The site on this Pseudomonas DUF1652 domain-containing protein mixes two kinds of chemistry. A helix presents glutamates among hydrophobic side chains, and beside it a largely nonpolar strand runs between loops that offer hydrogen-bonding groups. An antibody has to cover the greasy surface without stripping water from charges it cannot pair.

The target sequence is: MIAQAQLRRLIEQGFAPLACAFSTGADSTLTLRVYEPQSGRVDLVVTGINLRRLETEADVQAMIEELRYELQSNSINQLYLS

The starting antibody Fv is: VH: QVQLVQSGAEVKKPGSSVKVSCKASGYTFTRGSMSWVRQAPGQGLEYLGYIRIRFDAANYNDKFKGRVTITADKSTSTAYMELSSLRSEDTAVYYCARRNPNYGPTDLDVWGQGTMVTVSS VL: DVVMTQSPLSLPVTLGQPASISCRSSQSLDNNYRPYILYWFQQRPGQSPRRLIYKASNRASGVPDRFSGSGSGTDFTLKISRVEAEDVGVYYCMQKVLQLFTFGQGTKLEIK

Predicted complex (target, then binder):
Amino acid sequence: MIAQAQLRRLIEQGFAPLACAFSTGADSTLTLRVYEPQSGRVDLVVTGINLRRLETEADVQAMIEELRYELQSNSINQLYLS
Amino acid sequence: QVQLVQSGAEVKKPGSSVKVSCKASGYTFTRGSMSWVRQAPGQGLEYLGYIRIRFDAANYNDKFKGRVTITADKSTSTAYMELSSLRSEDTAVYYCARRNPNYGPTDLDVWGQGTMVTVSS
Amino acid sequence: DVVMTQSPLSLPVTLGQPASISCRSSQSLDNNYRPYILYWFQQRPGQSPRRLIYKASNRASGVPDRFSGSGSGTDFTLKISRVEAEDVGVYYCMQKVLQLFTFGQGTKLEIK
């Protein structure tokens, strides 16, 4: 498992300019909230992330990339810009 | 070609549990998510939850109050849904449906054939 | 809780005629700009659901161009320009907001 301080830094940097909030559970699980910092609007919630699967920085970057792709895929700007 | 093949029909008594399997083929299983949706006879579709397979991260519909557990086995490319403390209203066809791992907005693009679960005394 | 309301719930139609199905979300996005994705699914008798439309207006691969989706905000529409016999079945809208998927009740399309 990657150290939690390093994990926090990678995730916070990886989702900028959106902010991140973390909580850890008893079973080595992570809940991640990605939110717009001025409004507090939550754009992504991921529960049950298995910290044992995050052994290297490369593992964390792959997770960040997948979740950033999900954020982009969830965007429907044309529908909300009117 | 992408396929999701589910386990066979089950008959269960109230208070027991059921575990339905969904075997994936034709794509990179670990790059996607697997969702579970059910349909009671003559009724509409109802979401149960999903798992992000690469990170073993499951999310559930709160309606089921922790009765649902969703897991995946990467070595067999198989997702599982377990529903505990079964009641007669849990009688339904249970579907798996994937998130396309490749491109675009991709939820529920391929569905399994469904698994009938009957809960009766 | 978000509710997706479809209208009509039963839709008898003559072959070759157009059909229109309405879907309304109980949750407004006016005060919270939150991305959500609207989908349409078709379920033919005895079959699994099939995705027709994603992001309100985009046809999924292999879906005939007689199917179209439109709408925004809380109000969405699925149209079939010329109904064919294979279009019989139940049509569902679904909204994804964050991790939550919510289906409408379904609209049963039948041939008169």
């Amino acid at each position: 498992m990657i150290a939690q301080a390093q994990l926090r830094r990678l995730i916070e940097q990886g989702f900028a300019p959106l902010a991140c909030a973390f909580s850890t559970g008893a079973d080595s699980t992570l809940t991640l909230r990605v939110y717009e910092p001025q409004s507090g609007r939550v754009d992504l919630v991921v529960t049950g992330i298995n910290l044992r699967r995050l052994e290297t920085e490369a593992d964390v970057q792959a997770m960040i990339e997948e979740l950033r792709y999900e954020l982009q895929s969830n965007s429907i700007n044309q529908l909300y810009l009117s | 070609q992408v396929q999701l093949v589910q386990s066979g029909a089950e008959v269960k008594k109230p208070g027991s549990s059921v575990k339905v399997s969904c075997k994936a083929s034709g794509y990179t299983f670990t790059r996607g998510s697997m969702s579970w949706v059910r349909q009671a006879p003559g009724q509409g579709l109802e979401y149960l939850g999903y798992i992000r397979i690469r990170f073993d991260a499951a999310n559930y519909n709160d309606k089921f109050k922790g009765r649902v557990t969703i897991t995946a086995d990467k070595s067999t490319s198989t997702a599982y849904m377990e529903l505990s403390s079964l009641r007669s209203e849990d009688t339904a066809v249970y579907y798996c449906a994937r998130r396309n791992p490749n491109y675009g907005p991709t939820d529920l693009d391929v569905w399994g054939q469904g698994t009938m679960v009957t809960v009766s005394s | 809780d978000v509710v997706m309301t479809q209208s009509p719930l039963s839709l008898p139609v003559t072959l070759g005629q157009p059909a229109s199905i309405s879907c309304r979300s109980s949750q407004s996005l006016d005060n919270n700009y939150r991305p959500y994705i609207l989908y349409w699914f078709q379920q033919r008798p005895g079959q699994s659901p099939r995705r027709l439309i994603y992001k309100a207006s985009n046809r999924a691969s292999g879906v005939p161009d007689r199917f179209s989706g439109s709408g925004s905000g809380t109000d969405f529409t699925l149209k079939i320009s010329r109904v064919e016999a294979e279009d019989v079945g139940v049509y569902y809208c679904m909204q994804k907001v964050l991790q939550l998927f919510t289906f409408g009740q379904g609209t049963k399309l039948e041939i008169k």

Residues are numbered sequentially along each chain, not by an antibody scheme, and the binder's are marked heavy or light. All structures and changes in binding here are computed predictions, and none has been checked by experiment. Each design is made from the best one so far, the template, and compared with it.

The first design combines light Y33→E in CDR-L1 with light K55→H in CDR-L2. The tyrosine has no lasting contact with the target, while the lysine hydrogen-bonds to the backbone of target S73 and S75. The pair ranks level with the template. The histidine keeps the bond to S73, the glutamate grazes target R33 and V42, and heavy R54 and P105 pick up contacts along the helix, all without net benefit. Neither substitution is kept.

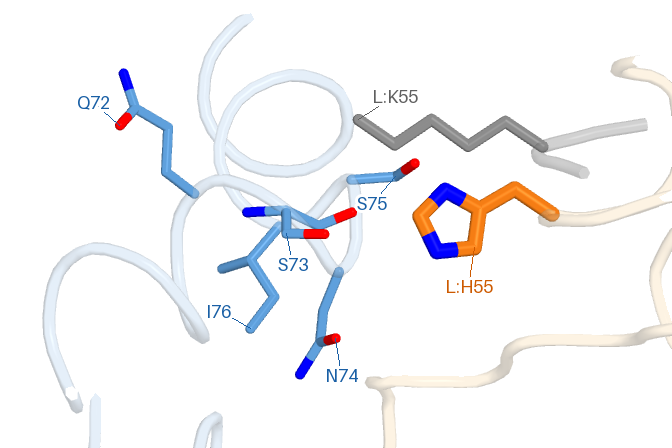
Light K55→H is shown near target S73, N74 and S75, with the old side chain gray, the new one orange and the target's residues blue. In every panel, a dashed line is a polar contact in that particular model; the text follows the consensus of the predictions, so the two can differ.

Light Y36→S removes a CDR-L1 ring that rests against target Y80. Predicted affinity is essentially unchanged. The serine only brushes target I76, and the backbone of heavy Y103 gains a hydrogen bond to target Y69. Either the aromatic contact is worth little or the new bond offsets its loss.

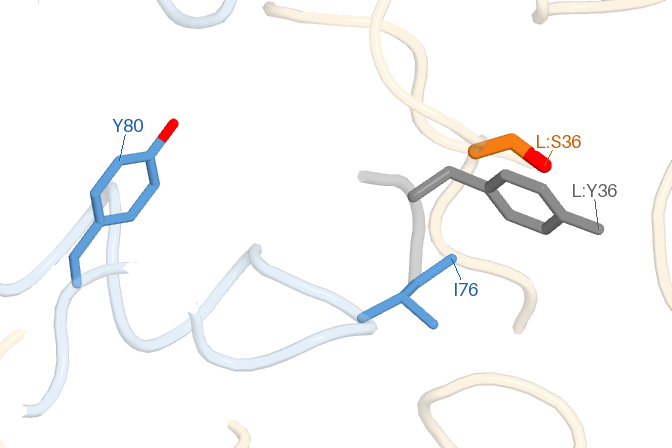
Light Y36→S is shown with target I76 and Y80.

Heavy N59→H changes a CDR-H2 residue hydrogen-bonded to target T47, and light K55→Q replaces the lysine that reaches the backbone of target S73 and S75. This design ranks about the same as the template. The histidine lies against T47, perhaps making up for the missing bond, and the glutamine finds no regular partner. The lysine's hydrogen bonds therefore look dispensable.

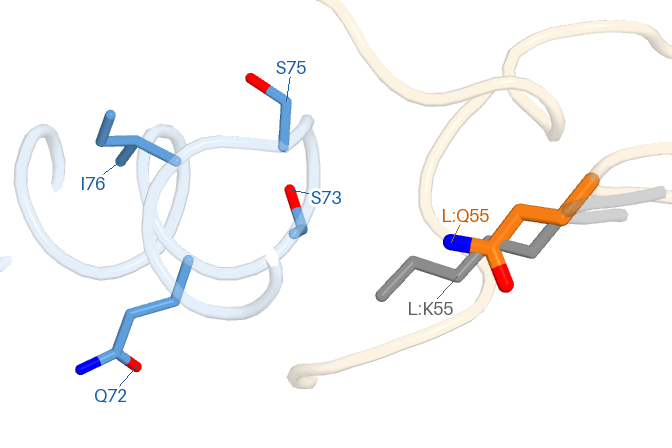
Light K55→Q is shown beside target Q72, S73, S75 and I76.

Heavy A57→Y puts a large ring in CDR-H2 where a methyl group meets target I49. The design ranks far worse, and the complex can no longer be modelled reliably. There are no new contacts to interpret, but the likely explanation is steric: the loop sits close enough to the target that a tyrosine has no room.

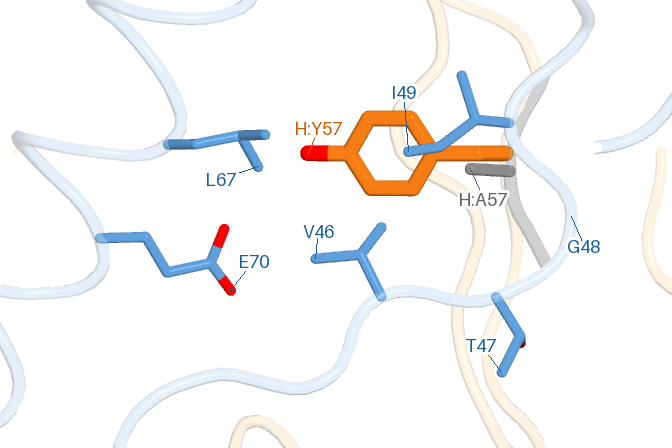
Heavy A57→Y is shown among target V46, I49, L67 and E70.

In CDR-H3, heavy R99→K alters an arginine that lies against target E70 and forms a salt bridge with it. The ranking hardly moves. Lysine stays in contact with E70 but loses the salt bridge, while heavy R52 comes off target L67 and light R34 off target R41. A positive charge near the glutamate may be enough here, even without the arginine's exact geometry.

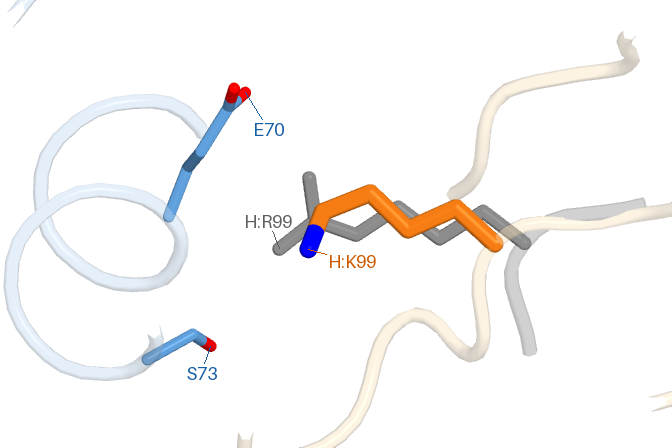
Heavy R99→K is shown with target E70 and S73.

Light P35→G exchanges a rigid CDR-L1 residue, in marginal contact with target D43 and Y80, for a flexible one. The predicted effect is neutral. Glycine makes no sustained contact, but neighbouring light R34 gains hydrogen bonds to target V42 and S75, and heavy A57 loses its contact with target I49. These shifts may simply cancel.

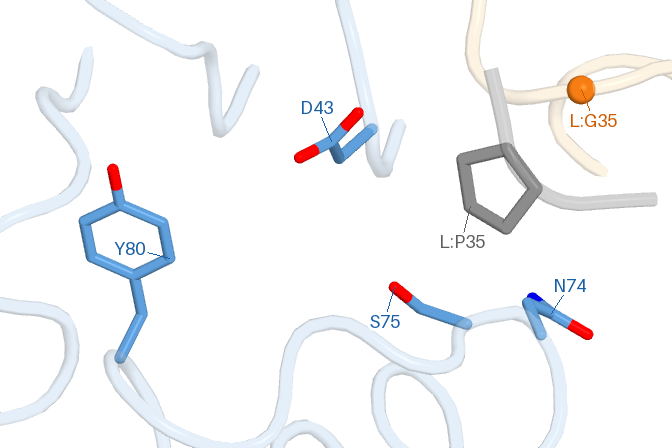
Light P35→G is shown near target D43, N74, S75 and Y80.

Heavy F55→H comes together with light K55→S. The phenylalanine, in CDR-H2, sits against target M63 and E66, and the lysine bonds to the backbone of target S73 and S75. The combination is predicted to destabilize the complex severely, leaving no trustworthy binding orientation. Since other replacements of light K55 are tolerated, suspicion falls on the histidine, a smaller and more polar cover for a methionine, though neither substitution is tested alone.

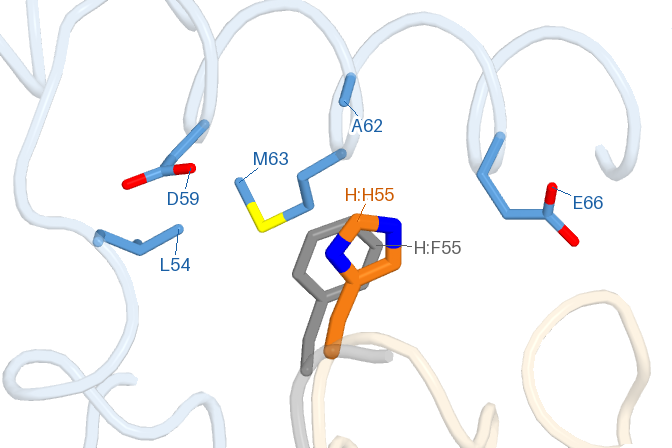
Heavy F55→H is shown with target A62, M63 and E66.

Heavy F55→N replaces the same ring over target M63 and E66, this time alongside light Q99→M, at a CDR-L3 position that skims target V45, V46 and T47. Predicted affinity is much lower, and the antibody's placement becomes uncertain. A short amide probably cannot supply the ring's nonpolar surface, but the new methionine may share the blame.

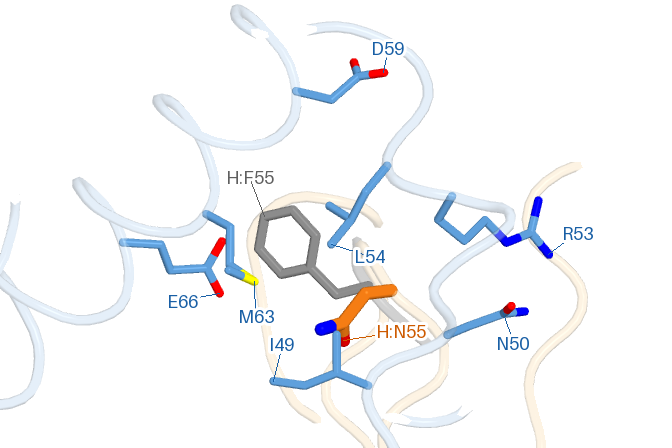
Heavy F55→N is shown near target I49, M63 and E66, with the variant laid onto the earlier design's pose.

Light I37→Q places an amide where a branched CDR-L1 side chain leans on target N74. The design ties with the template. Glutamine makes only glancing contact with N74, while light R34 leaves target R41 to lie against N74 and hydrogen-bond to the backbone of target V42. The loop seems able to trade one modest contact for another.

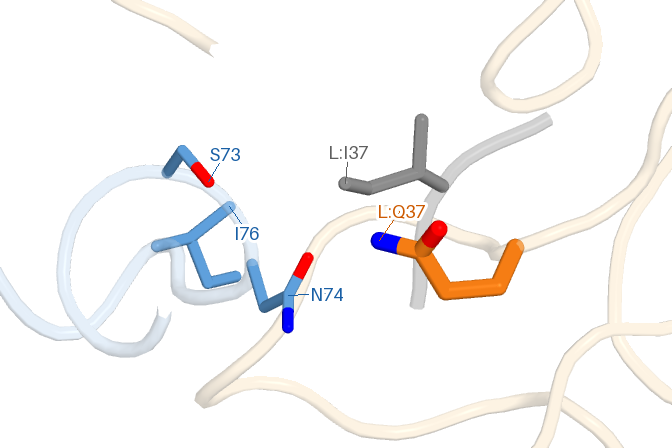
Light I37→Q is shown beside target S73, N74 and I76.

Light Y33→R introduces a positive charge in place of a tyrosine with no persistent partner. Predicted affinity stays about where it was. The arginine just reaches target R41 and V42, and light R34 loses its contact with R41. New hydrogen bonds join heavy N59 to the backbone of target T47, and the backbone of heavy N102 and Y103 to target Y69. The contacts do not explain why these bring no gain.

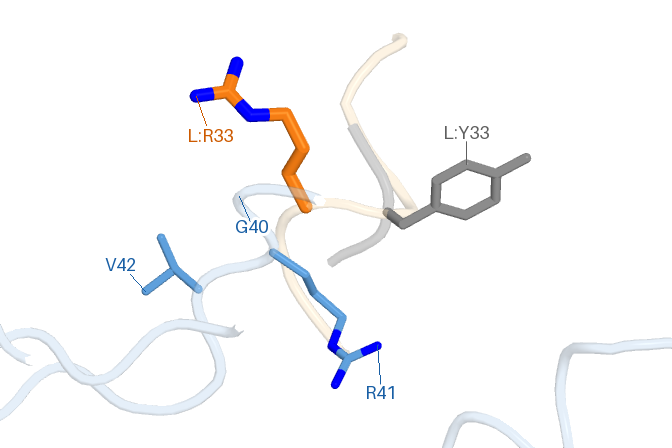
Light Y33→R is shown with target G40, R41 and V42, with the old binder laid onto the new pose.

Heavy Y103→W enlarges a CDR-H3 ring that grazes target Y69, and light Y33→I replaces the unengaged CDR-L1 tyrosine. Together they rank no better or worse than the template. Tryptophan settles against target Q72, isoleucine brushes target V42, and heavy R54 and N59 add contacts. The extra surface may be too exposed to contribute much.

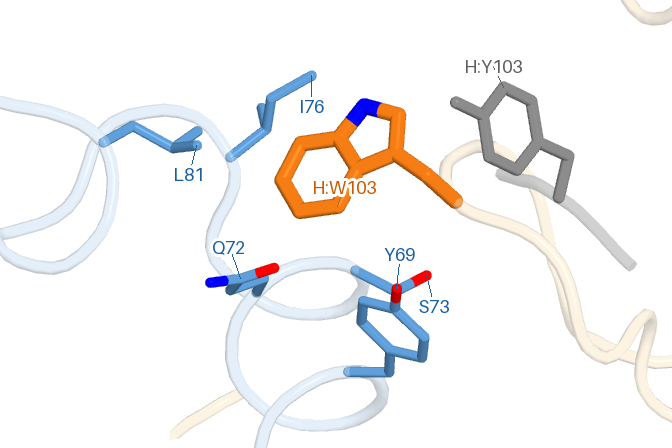
Heavy Y103→W is shown near target Y69, Q72 and S73.

Light Y33→N, made alone, shortens that same unengaged side chain. It leaves the predicted stability of the complex much the same, and the asparagine only skims target R41. With acidic, basic, aliphatic and amide residues all tolerated, this position probably faces mostly solvent.

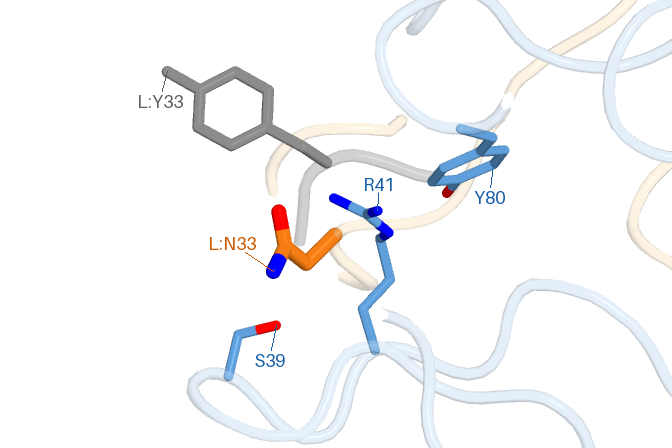
Light Y33→N is shown with target S39, R41 and Y80.

Heavy R52→S truncates a CDR-H2 arginine that lies across target V46 and L67 and forms a salt bridge with target E70. This design ranks far below the template and yields no dependable model of the complex. Arginine appears to answer both kinds of chemistry at once, with a long side chain for the hydrophobic surface between strand and helix and a charged tip for the glutamate. Serine offers neither.

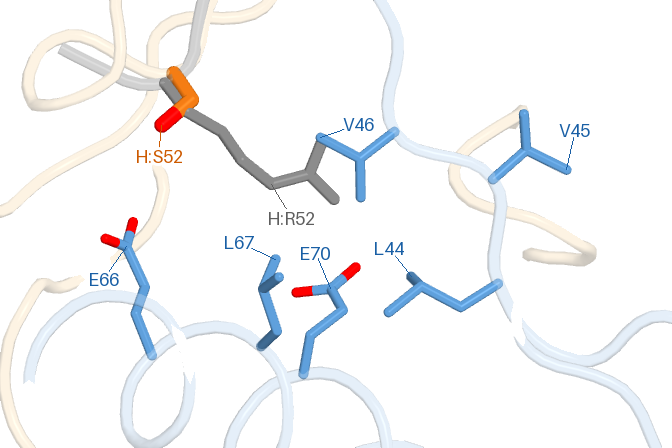
Heavy R52→S is shown among target V46, E66, L67 and E70.

Heavy F55→N is now paired with heavy N59→V, changing both the ring against target M63 and E66 and the amide bonded to target T47. Predicted affinity falls sharply, with no well-defined bound arrangement. The valine side chain cannot hydrogen-bond, which may contribute. Still, every design lacking heavy F55 fares badly whatever accompanies it, so loss of the ring is the simplest common explanation.

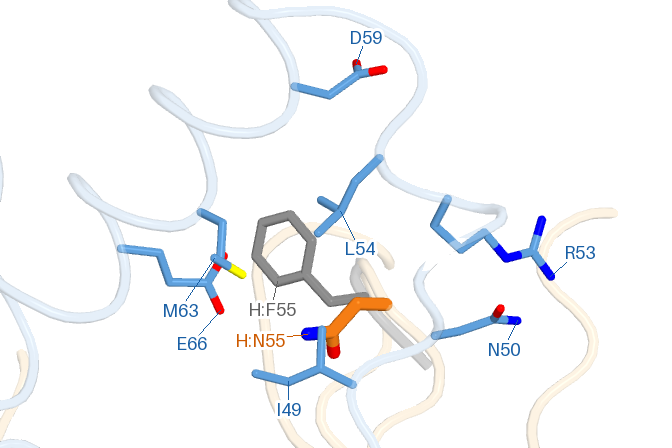
Heavy F55→N is shown by target R53, M63 and E66, with the variant superimposed on the earlier design's pose.

The template is still the starting Fv when heavy A58→T modifies a CDR-H2 alanine in faint contact with target T47 and G48. The design ranks better and becomes the new template. The threonine hydrogen-bonds to T47 through its own backbone, so the hydroxyl is not the direct link. Its β-branched side chain may favor an extended conformation that presents the main chain to the target.

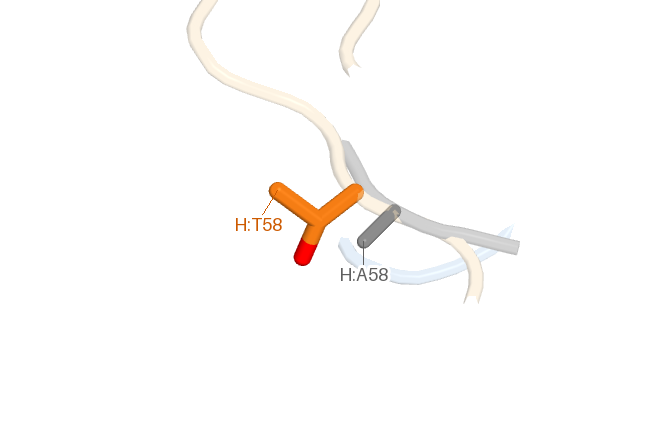
Heavy A58→T is shown in close-up, with no target residue near enough to be drawn.

On this template, heavy N102→Y in CDR-H3 is combined with light R34→G in CDR-L1. The asparagine has no stable contact, and the arginine by now only brushes target R41 and V42. The pair is predicted to stabilize the complex greatly, and both substitutions pass into the template. The tyrosine lies against target E66 and Y69, heavy P101 closes onto target Y69 and E70, and heavy R52 adds close contact with E70. Glycine has no steady partner, and light Y33 loses a contact it had acquired with target R41. The gains cluster on the helix, which suggests that the ring helps seat CDR-H3, although removing a positive charge near R41 could also help.

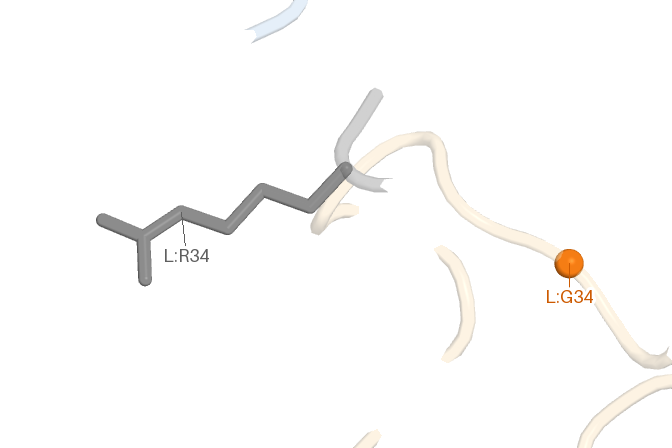
Light R34→G is shown with the old binder laid onto the new pose and no target residue near enough to be drawn.

Heavy Y102→V swaps the ring lying against target E66 and Y69 for a short branched side chain. Predicted affinity is lower, so the template keeps its tyrosine. Valine fails to engage the target, and the contacts just gained by heavy P101 and R52 disappear. Heavy P105 meets target Y69 and S73 instead, without making up the difference. Because light G34 is present in both designs, the comparison supports a contribution from the tyrosine itself, probably through its reach and flat surface. The glycine's share remains unknown.

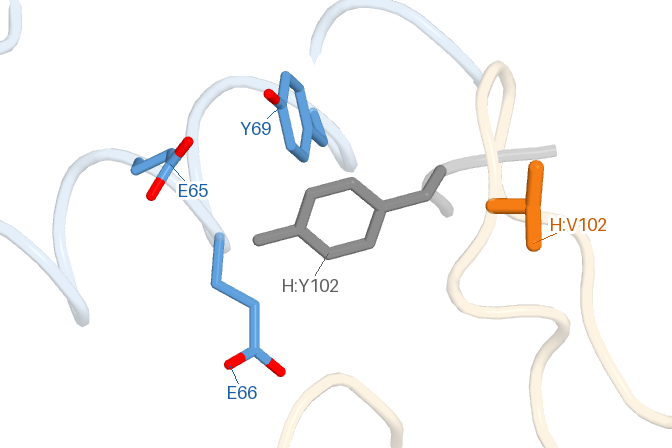
Heavy Y102→V is shown with target E65, E66 and Y69.

The best design overall carries heavy A58→T, heavy N102→Y and light R34→G. It ranks far better than the start, and its interface is predicted with confidence.

Its sequence is: VH: QVQLVQSGAEVKKPGSSVKVSCKASGYTFTRGSMSWVRQAPGQGLEYLGYIRIRFDATNYNDKFKGRVTITADKSTSTAYMELSSLRSEDTAVYYCARRNPYYGPTDLDVWGQGTMVTVSS VL: DVVMTQSPLSLPVTLGQPASISCRSSQSLDNNYGPYILYWFQQRPGQSPRRLIYKASNRASGVPDRFSGSGSGTDFTLKISRVEAEDVGVYYCMQKVLQLFTFGQGTKLEIK

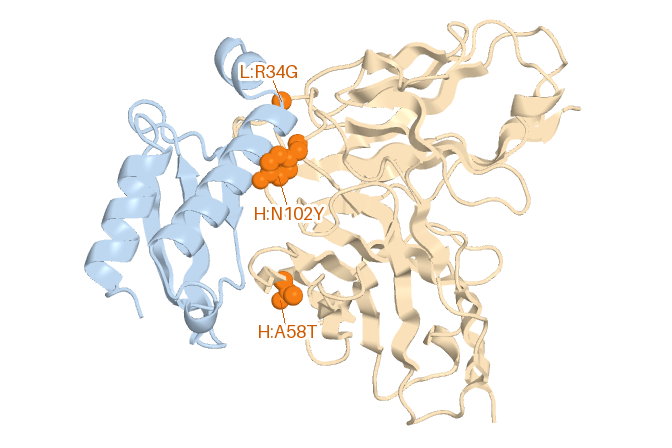
The whole final complex is shown with the target pale blue, the binder pale orange and the side chains that differ from the start as orange spheres.

The predictions favor a binder that holds this target mainly through CDR-H2 and CDR-H3. On the helix, they favor a long cationic side chain at heavy 52, spanning target V46 and L67 and pairing with target E70, and an aromatic ring at heavy 102 against target E66 and Y69. A hydrophobic ring at heavy 55 over target M63 also appears important, although that evidence comes only from paired substitutions. Heavy 99 accepts either arginine or lysine beside target E70. Along the target loop from T47 to I49, the preference is for a small residue at heavy 57 and for threonine at heavy 58, with its backbone hydrogen bond.

The light-chain positions varied in CDR-L1 and CDR-L2 look far more forgiving, and contacts gained or lost there seldom track predicted affinity. The changes to avoid lie in the heavy chain: bulk at 57, a short side chain at 52 or 102, and probably a polar replacement at 55.